Target, a reverse transcriptase homolog from Nostocales (possibly a single domain of it): MLRIKSRLPRLTNLFQRQNIDINKHKTAFVNSVDLWNQAAPRVSDNFPKFYAANVREGLSADNAIRKARVDSFNLKARGLFNICIREKYYINRLLNYPKYSRQWKRKCIDIDQNRRRLAINKVLLKREVIN

Starting design, a 94-residue minibinder: MSFDLSAIRSVLDSSDDPDARRLARKFLELVEAYKKAGKKGRDDIADEILYVVAEAWSEFGDDPDLQSFLQSLSAIIDELDAALDLEDDDEDDD

Computed backbone of the complex, before any changes:
């Protein structure tokens, strides 16, 4: 309870520092909260700056979120890498990547995080939250 | 913190497969190095341990006789990752 209340203001403040109005970027904010629930605080704290940079570069909101969810890990995701080395779903989607290369690590994270991002999009579309 | 290494030691002591014994030995040596290392060194050694675990899954992932070994290797990676997160996320130097 208390931890959740303190975290939402923190994430809001991090978006504000990046000049991102969360009322106009609701999908990004929801994704940052989901990332906080699923990863260490050091990962979720990175998301607003990467998202904002991606928006400034001209990426669509959807692609800006996808890239920011991955980049927020700074390739430090041993728990995910531990899944990617043993689970056939991940192994099969990583066959064309040199093992443990930066590209392999990035793709491993993307496979997991993109599933979560798409699930959020599906929920938000049902609620007719456009953008 | 203590790791359950029993299945890994069993492979080192009793497996007929010399590659399984080699991987078990290397894993145990890296765990000892992990225990002796400082914070930065532990993070690097944890990556080396992951690479041994990855090789083990690549070689033996379909071997029914080594599933306990493989599962033990993966469980220890999860324990290492949790331990490093608890020490200090803000001082991650890699």
């Amino acid at each position: 309870m208390l931890r959740i209340k303190s975290r939402l203001p923190r994430l809001t403040n991090l978006f504000q520092r990046q000049n991102i109005d969360i009322n106009k970027h609701k999908t990004a904010f929801v994704n940052s909260v989901d990332l906080w629930n699923q990863a260490a605080p050091r990962v979720s704290d990175n998301f607003p700056k990467f998202y904002a940079a991606n928006v400034r570069e001209g990426l669509s909101a959807d692609n800006a979120i996808r890239k920011a969810r991955v980049d927020s890990f700074n390739l430090k995701a041993r728990g995910l890498f531990n899944i990617c080395i043993r689970e056939k779903y991940y192994i099969n989607r990583l066959l064309n990547y040199p093992k443990y290369s930066r590209q392999w690590k990035r793709k491993c994270i993307d496979i997991d995080q993109n599933r979560r991002r798409l699930a959020i999009n599906k929920v938000l579309l049902k609620r007719e939250v456009i953008n | 913190m203590s790791f359950d290494l029993s299945a890994i030691r069993s492979v080192l002591d009793s497996s007929d497969d010399p590659d399984a014994r080699r991987l078990a030995r290397k894993f145990l040596e890296l765990v000892e190095a992990y225990k002796k290392a400082g914070k930065k060194g532990r993070d690097d050694i944890a990556d080396e341990i992951l690479y041994v675990v990855a090789e083990a899954w690549s070689e033996f992932g379909d071997d029914p006789d080594l599933q306990s070994f493989l599962q033990s290797l993966s469980a220890i990676i999860d324990e290492l990752d949790a331990a490093l997160d608890l020490e200090d996320d803000d001082e991650d130097d890699d």

The site is largely helical and combines basic side chains with a hydrophobic patch. On binder helix 3, Asp43 and Asp47 form salt bridges with target Arg78, against which Ala46 also rests. Binder Leu50, Tyr51, Val53 and Ala54 cover the patch formed by target Phe81, Ile85 and Tyr100, and binder Trp57 lies on target Arg86. Helix 4 contributes Ser74, Ile77, Asp78 and Asp81, which meet target Arg78, Gly79, Asn82 and Arg86.

All structures and effects described here are predictions of a structural model, plausible but not verified by experiment. Each candidate is made from, and compared with, the best design so far, termed the incumbent. Mutated residues always belong to the binder.

With leucine in place of Asp78 and glutamate in place of Asp94, the target is predicted to be bound far worse than by the starting design. The model finds no reliable placement for this candidate. Asp78 hydrogen-bonds to target Asn82, which leucine cannot do, whereas Asp94 is a loop residue with no lasting contact. The lost bond is the likelier cause.

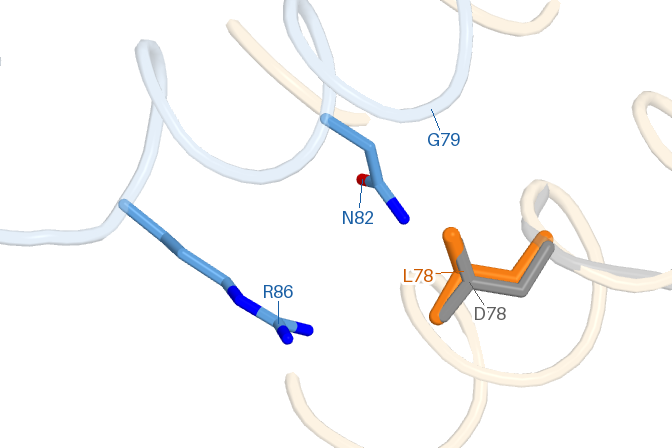
Leucine (new side chain, orange) in place of Asp78 (old, gray), laid onto the earlier pose beside target Gly79, Asn82 and Arg86 (blue). Dashes in these pictures mark polar contacts in a single prediction; the text counts only contacts that most of the models share.

The expected consequence of isoleucine in place of Val53 and proline in place of Ala82 is greatly weakened binding. The docking becomes uncertain. Isoleucine is a modest enlargement of the valine that touches target Ile85. Ala82 makes no regular contact, but proline lacks a backbone amide hydrogen and may distort helix 4.

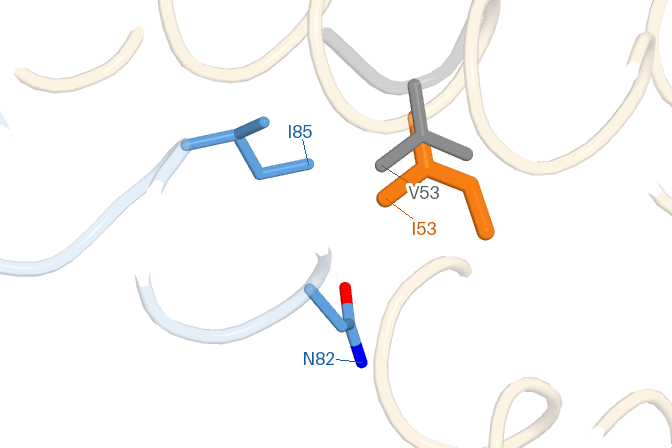
Isoleucine in place of Val53, laid onto the earlier pose with target Asn82 and Ile85.

In the candidate with phenylalanine in place of Tyr51 and tyrosine in place of Asp81, the binder's modelled hold is weaker. No dependable pose emerges. Position 51 keeps a ring of the kind that lies on target Tyr100 but loses its hydroxyl. Asp81 sits against target Arg78 and hydrogen-bonds to the backbone of target Gly79, a close polar fit that a bulky ring probably cannot reproduce.

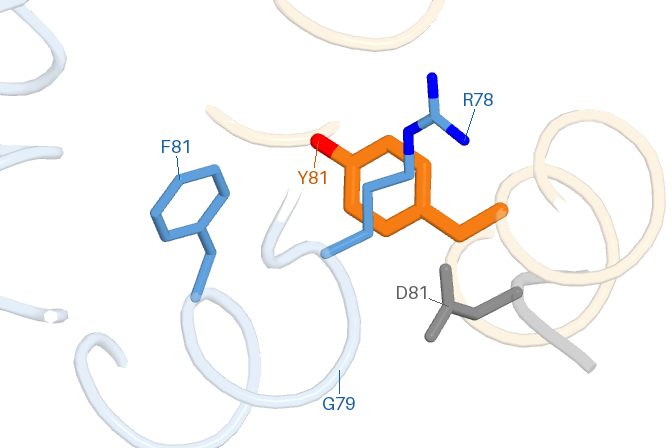
Tyrosine in place of Asp81, with target Arg78, Gly79 and Phe81.

Following the introduction of glutamate in place of Leu50 and proline in place of both Tyr51 and Asp94, the target is predicted to be bound worse than by the incumbent. The binder's position is unresolved. Glutamate brings a charge to where leucine covers target Phe81, and Pro51 removes the ring next to target Tyr100 while potentially kinking helix 3. Either could suffice.

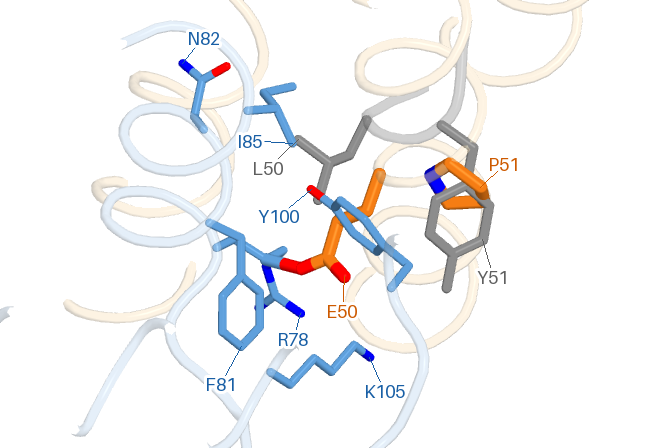
Glutamate in place of Leu50 and proline in place of Tyr51, with target residues including Phe81, Ile85 and Tyr100.

The computed consequence of lysine in place of Ala46 and leucine in place of Ala54 is weakened binding. The complex cannot be modelled with confidence. Lysine puts a positive charge beside target Arg78, and leucine may be too large for the space alanine occupies against target Ile85 and Tyr100.

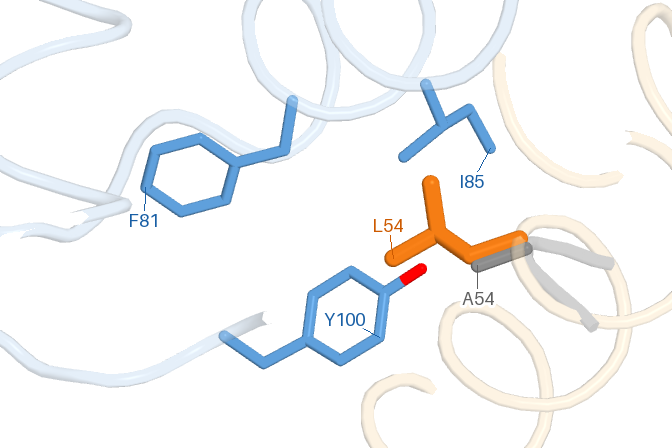
Leucine in place of Ala54, laid onto the earlier pose with target Phe81, Ile85 and Tyr100.

With glutamine in place of Tyr51 and arginine in place of Ala54, the predicted hold on the target is much weaker. No credible arrangement is found. Both original residues contact target Tyr100, and flexible polar replacements presumably suit this hydrophobic patch poorly.

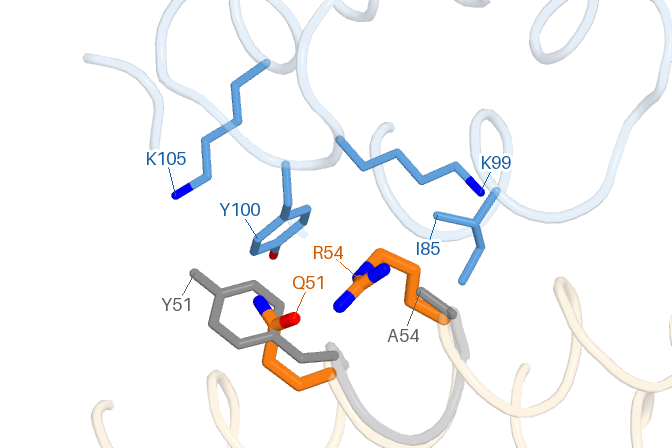
Arginine in place of Ala54 and glutamine in place of Tyr51, with target Ile85, Lys99, Tyr100 and Lys105.

Given threonine in place of Val53 and asparagine in place of Asp85, the target is predicted to be bound better, and this candidate becomes the incumbent. Threonine, similar to valine in shape, still rests on target Ile85, and asparagine only grazes target Arg42, as aspartate did. Binder Ile77 gains contact with target Arg78, but such small differences do not clearly explain the improvement.

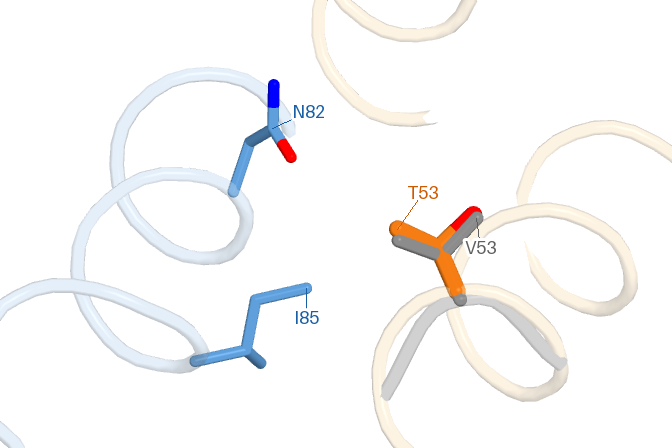
Threonine in place of Val53, with target Asn82 and Ile85.

The modelled consequence of asparagine in place of Ser2 and alanine in place of Ile76 is greatly weakened binding. Neither position engages the target before or after, and binder Asp89 even gains a salt bridge to target Arg42. The contacts leave the loss unexplained, although trimming Ile76 might loosen the binder's own core.

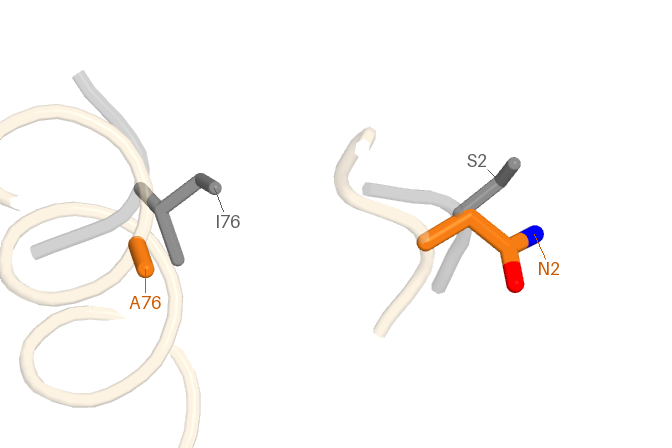
Asparagine in place of Ser2 and alanine in place of Ile76, with no target residue near enough to draw.

In the candidate with histidine in place of Trp57, glutamate in place of Ser74 and tyrosine in place of Asp89, the expected hold is much weaker. The pose is indeterminate. Histidine offers target Arg86 a smaller ring, and glutamate may crowd the spot where Ser74 meets target Asn82 and Arg86. Tyrosine removes a negative charge that lightly brushes target Ala40, Pro41 and Arg42. These effects cannot be separated.

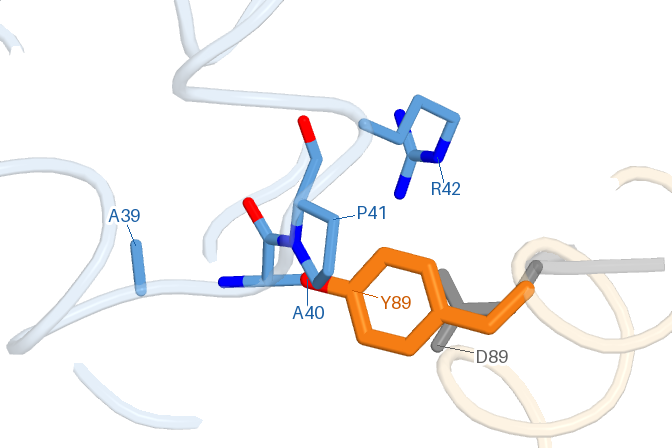
Tyrosine in place of Asp89, laid onto the earlier pose with target Ala39, Ala40, Pro41 and Arg42.

With methionine in place of Ile77 and phenylalanine in place of Leu84, the target is predicted to be bound worse than by the incumbent. Methionine retains the contacts with target Arg78 and Asn82, while position 84 trades a glancing contact with target Arg78 for packing against target Arg42. Nothing here clearly accounts for the decline, though flexible methionine may fit less snugly than isoleucine.

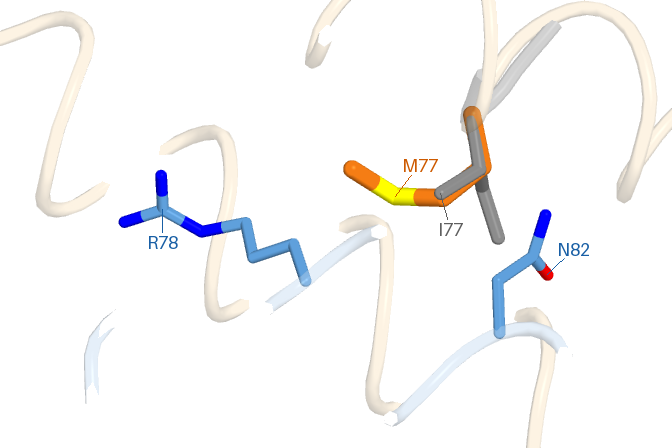
Methionine in place of Ile77, with target Arg78 and Asn82.

The predicted consequence of alanine in place of Ser58 and tryptophan in place of Asp81 is a large loss of binding. The model does not settle on a placement. Ser58 merely skims target Lys99, whereas the incumbent's Asp81 forms a salt bridge with target Arg78 and a hydrogen bond to the backbone of target Gly79. As with tyrosine, a large ring seems a poor substitute.

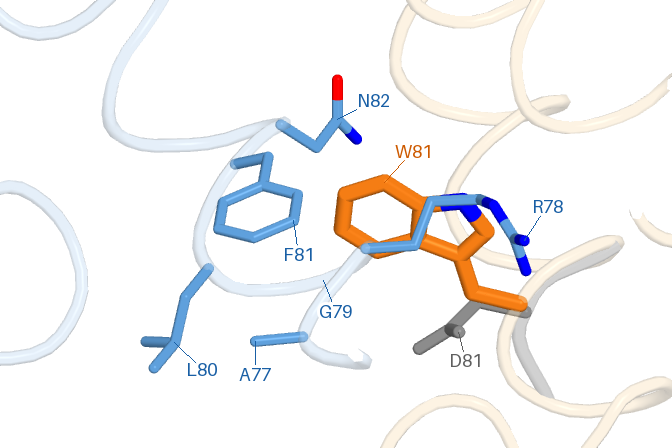
Tryptophan in place of Asp81, laid onto the earlier pose with target residues Ala77 through Asn82.

With alanine in place of Trp57 and asparagine in place of Asp78, the computed hold is much weaker. The binding geometry is again doubtful. Alanine removes the broad surface lying on target Arg86. Asparagine could still hydrogen-bond to target Asn82, but gives up a negative charge in a basic neighbourhood, so either mutation may contribute.

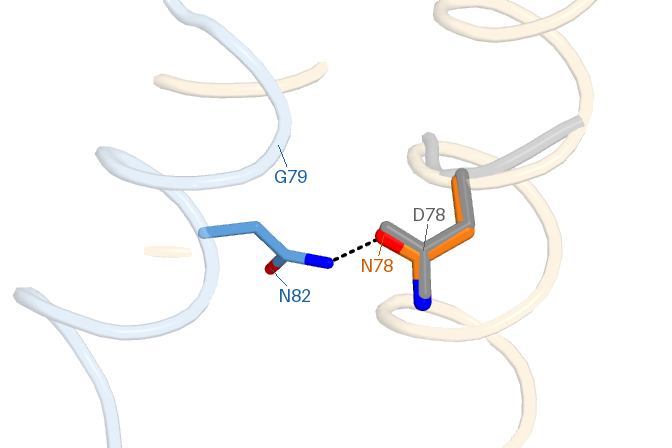
Asparagine in place of Asp78, with target Gly79 and Asn82.

Following the introduction of lysine in place of Arg42 and phenylalanine in place of Leu84, the target is predicted to be bound better, and both mutations are carried forward. Binder position 42 stays clear of the target, while Phe84 lies against target Arg42 and Lys76, whose long side chains can pack on an aromatic face. The pose shifts: binder Asn85 reaches target Ala40, and binder Asp81 settles against target Gly79 but loses its salt bridge to target Arg78. Phe84 also appeared in a weaker candidate, so any benefit apparently depends on the accompanying residues.

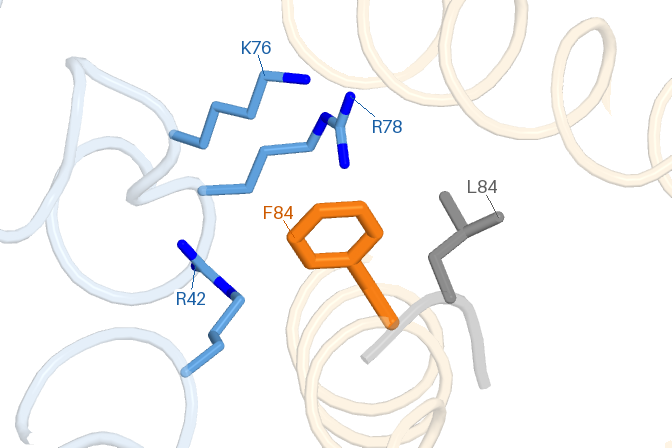
Phenylalanine in place of Leu84, with target Arg42, Lys76 and Arg78.

The expected consequence of isoleucine in place of Ser58 and tryptophan in place of Asp62 is greatly weakened binding. No trustworthy pose results. Ser58 has no persistent contact in the incumbent, and loop residue Asp62 only grazes target Lys88. Added bulk or lost charge attraction may matter, but the contacts offer little explanation.

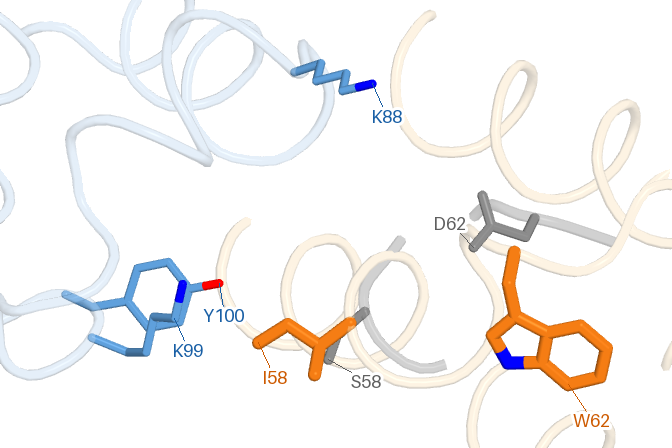
Isoleucine in place of Ser58 and tryptophan in place of Asp62, with target Lys88, Lys99 and Tyr100.

In the candidate with lysine in place of Asp16, methionine in place of Ile77 and glutamine in place of Asp88, the modelled hold is much weaker. Position 16 remains outside the interface, and methionine keeps isoleucine's partners. Glutamine removes a negative charge near target Asp45 and rests on target Arg42, which looks favorable. Suspicion therefore falls on Met77, present in an earlier decline, or on the charge reversal at position 16, though neither is isolated.

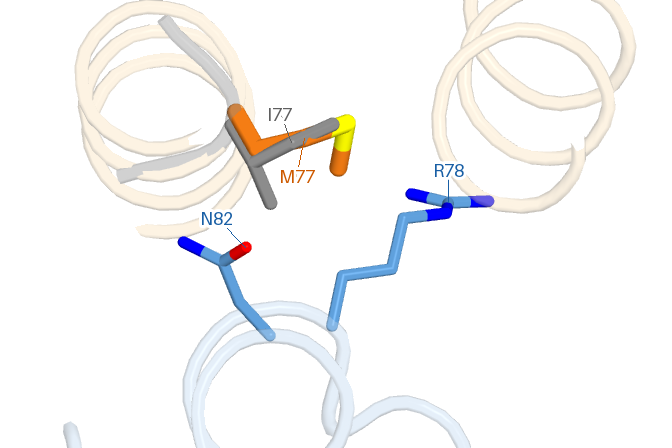
Methionine in place of Ile77, beside target Arg78 and Asn82.

With lysine in place of Ala46, glutamine in place of Leu50 and methionine in place of Glu87, the target is predicted to be bound far worse. The binder cannot be placed reliably. Glu87 has no stable contact, so the likelier causes are a positive charge beside target Arg78 and a polar group facing target Phe81.

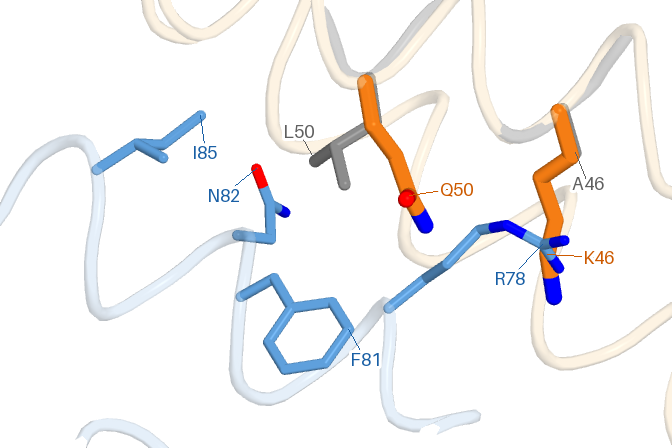
Glutamine in place of Leu50 and lysine in place of Ala46, laid onto the earlier pose with target Arg78, Phe81, Asn82 and Ile85.

The computed consequence of aspartate in place of Ser10, phenylalanine in place of Thr53 and glutamine in place of Asp88 is strengthened binding, and this candidate becomes the incumbent. Position 10 lies away from the target. Where threonine touched only target Ile85, the ring also reaches target Asn82 and Arg86. Gln88 again relieves the like-charge encounter with target Asp45 and contacts target Arg42, while binder Asp89 comes to rest on target Pro41. Wider packing and reduced repulsion plausibly both help.

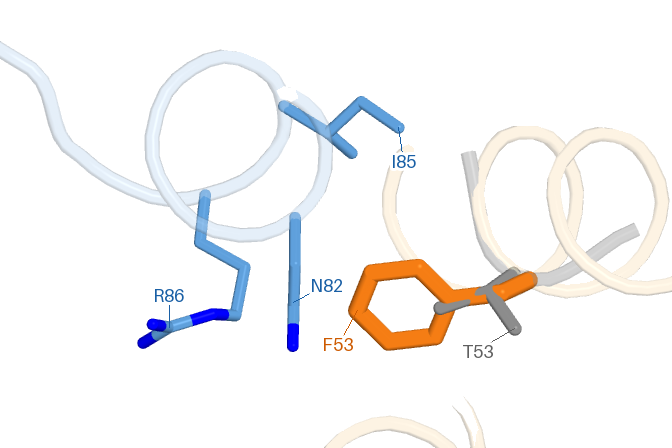
Phenylalanine in place of Thr53, with target Asn82, Ile85 and Arg86.

With glutamate in place of Ala46 and tyrosine in place of Phe53, the predicted hold is much weaker. The binder adopts a different pose, in which position 46 leaves target Arg78 and Tyr53 lies on target Leu8 instead of Asn82, Ile85 and Arg86. The original site may lack room for the longer glutamate or the added hydroxyl.

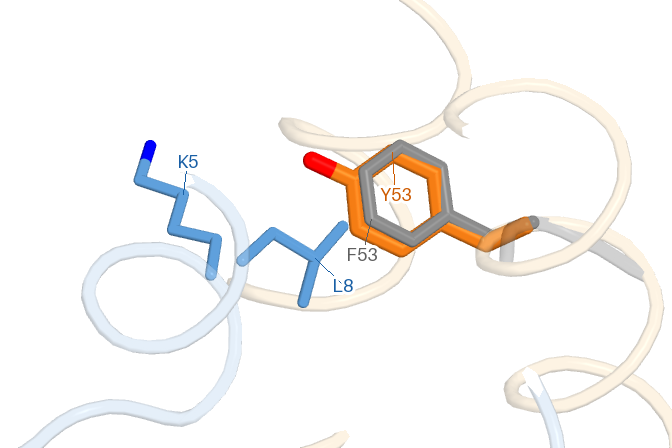
Tyrosine in place of Phe53, with the earlier binder laid onto the new pose beside target Lys5 and Leu8.

The best design overall carries Asp10, Lys42, Phe53, Phe84, Asn85 and Gln88. Its interface is modelled with confidence, and it is predicted to bind far better than the starting design.

Final sequence: MSFDLSAIRDVLDSSDDPDARRLARKFLELVEAYKKAGKKGKDDIADEILYVFAEAWSEFGDDPDLQSFLQSLSAIIDELDAAFNLEQDDEDDD

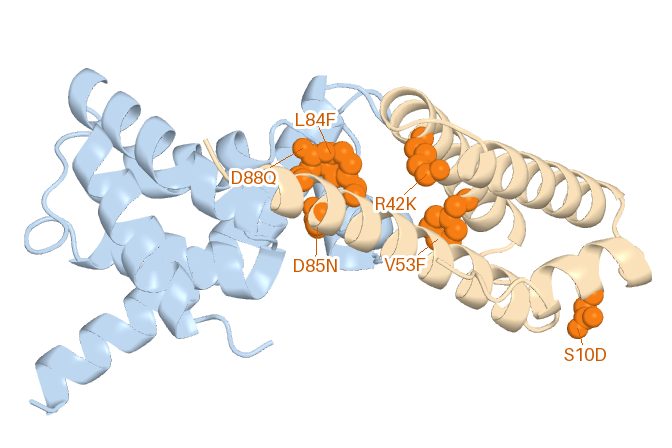
The final complex, with the target pale blue, the binder pale orange and side chains that differ from the start as orange spheres.

The predictions favor a binder that surrounds target Arg78 with aspartates at positions 43, 47 and 81, keeping a small alanine at 46 and isoleucine at 77. The target's hydrophobic patch is best served by binder Leu50 on Phe81 and Ile85, a compact Ala54 on Ile85 and Tyr100, and Tyr51, which packs on Tyr100 and hydrogen-bonds to Lys105. Binder Phe53 and Trp57 provide aromatic cover for target Ile85 and Arg86, while binder Ser74 and Asp78 hydrogen-bond to target Asn82. Further along helix 4, the model favors Phe84 and neutral amides at 85 and 88 around target Arg42, with binder Asp89 pairing with target Arg3.

Because mutations always come in combination, individual preferences remain inferences. The predictions argue against prolines within the binding helices, rings at binder position 81, longer side chains at 46 or 54, polar ones at 50, smaller ones at 57 and loss of the aspartate at 78. They also suggest caution with methionine at 77, tyrosine at 53, negative charge near target Asp45, and trimming residues that may support the binder's own fold.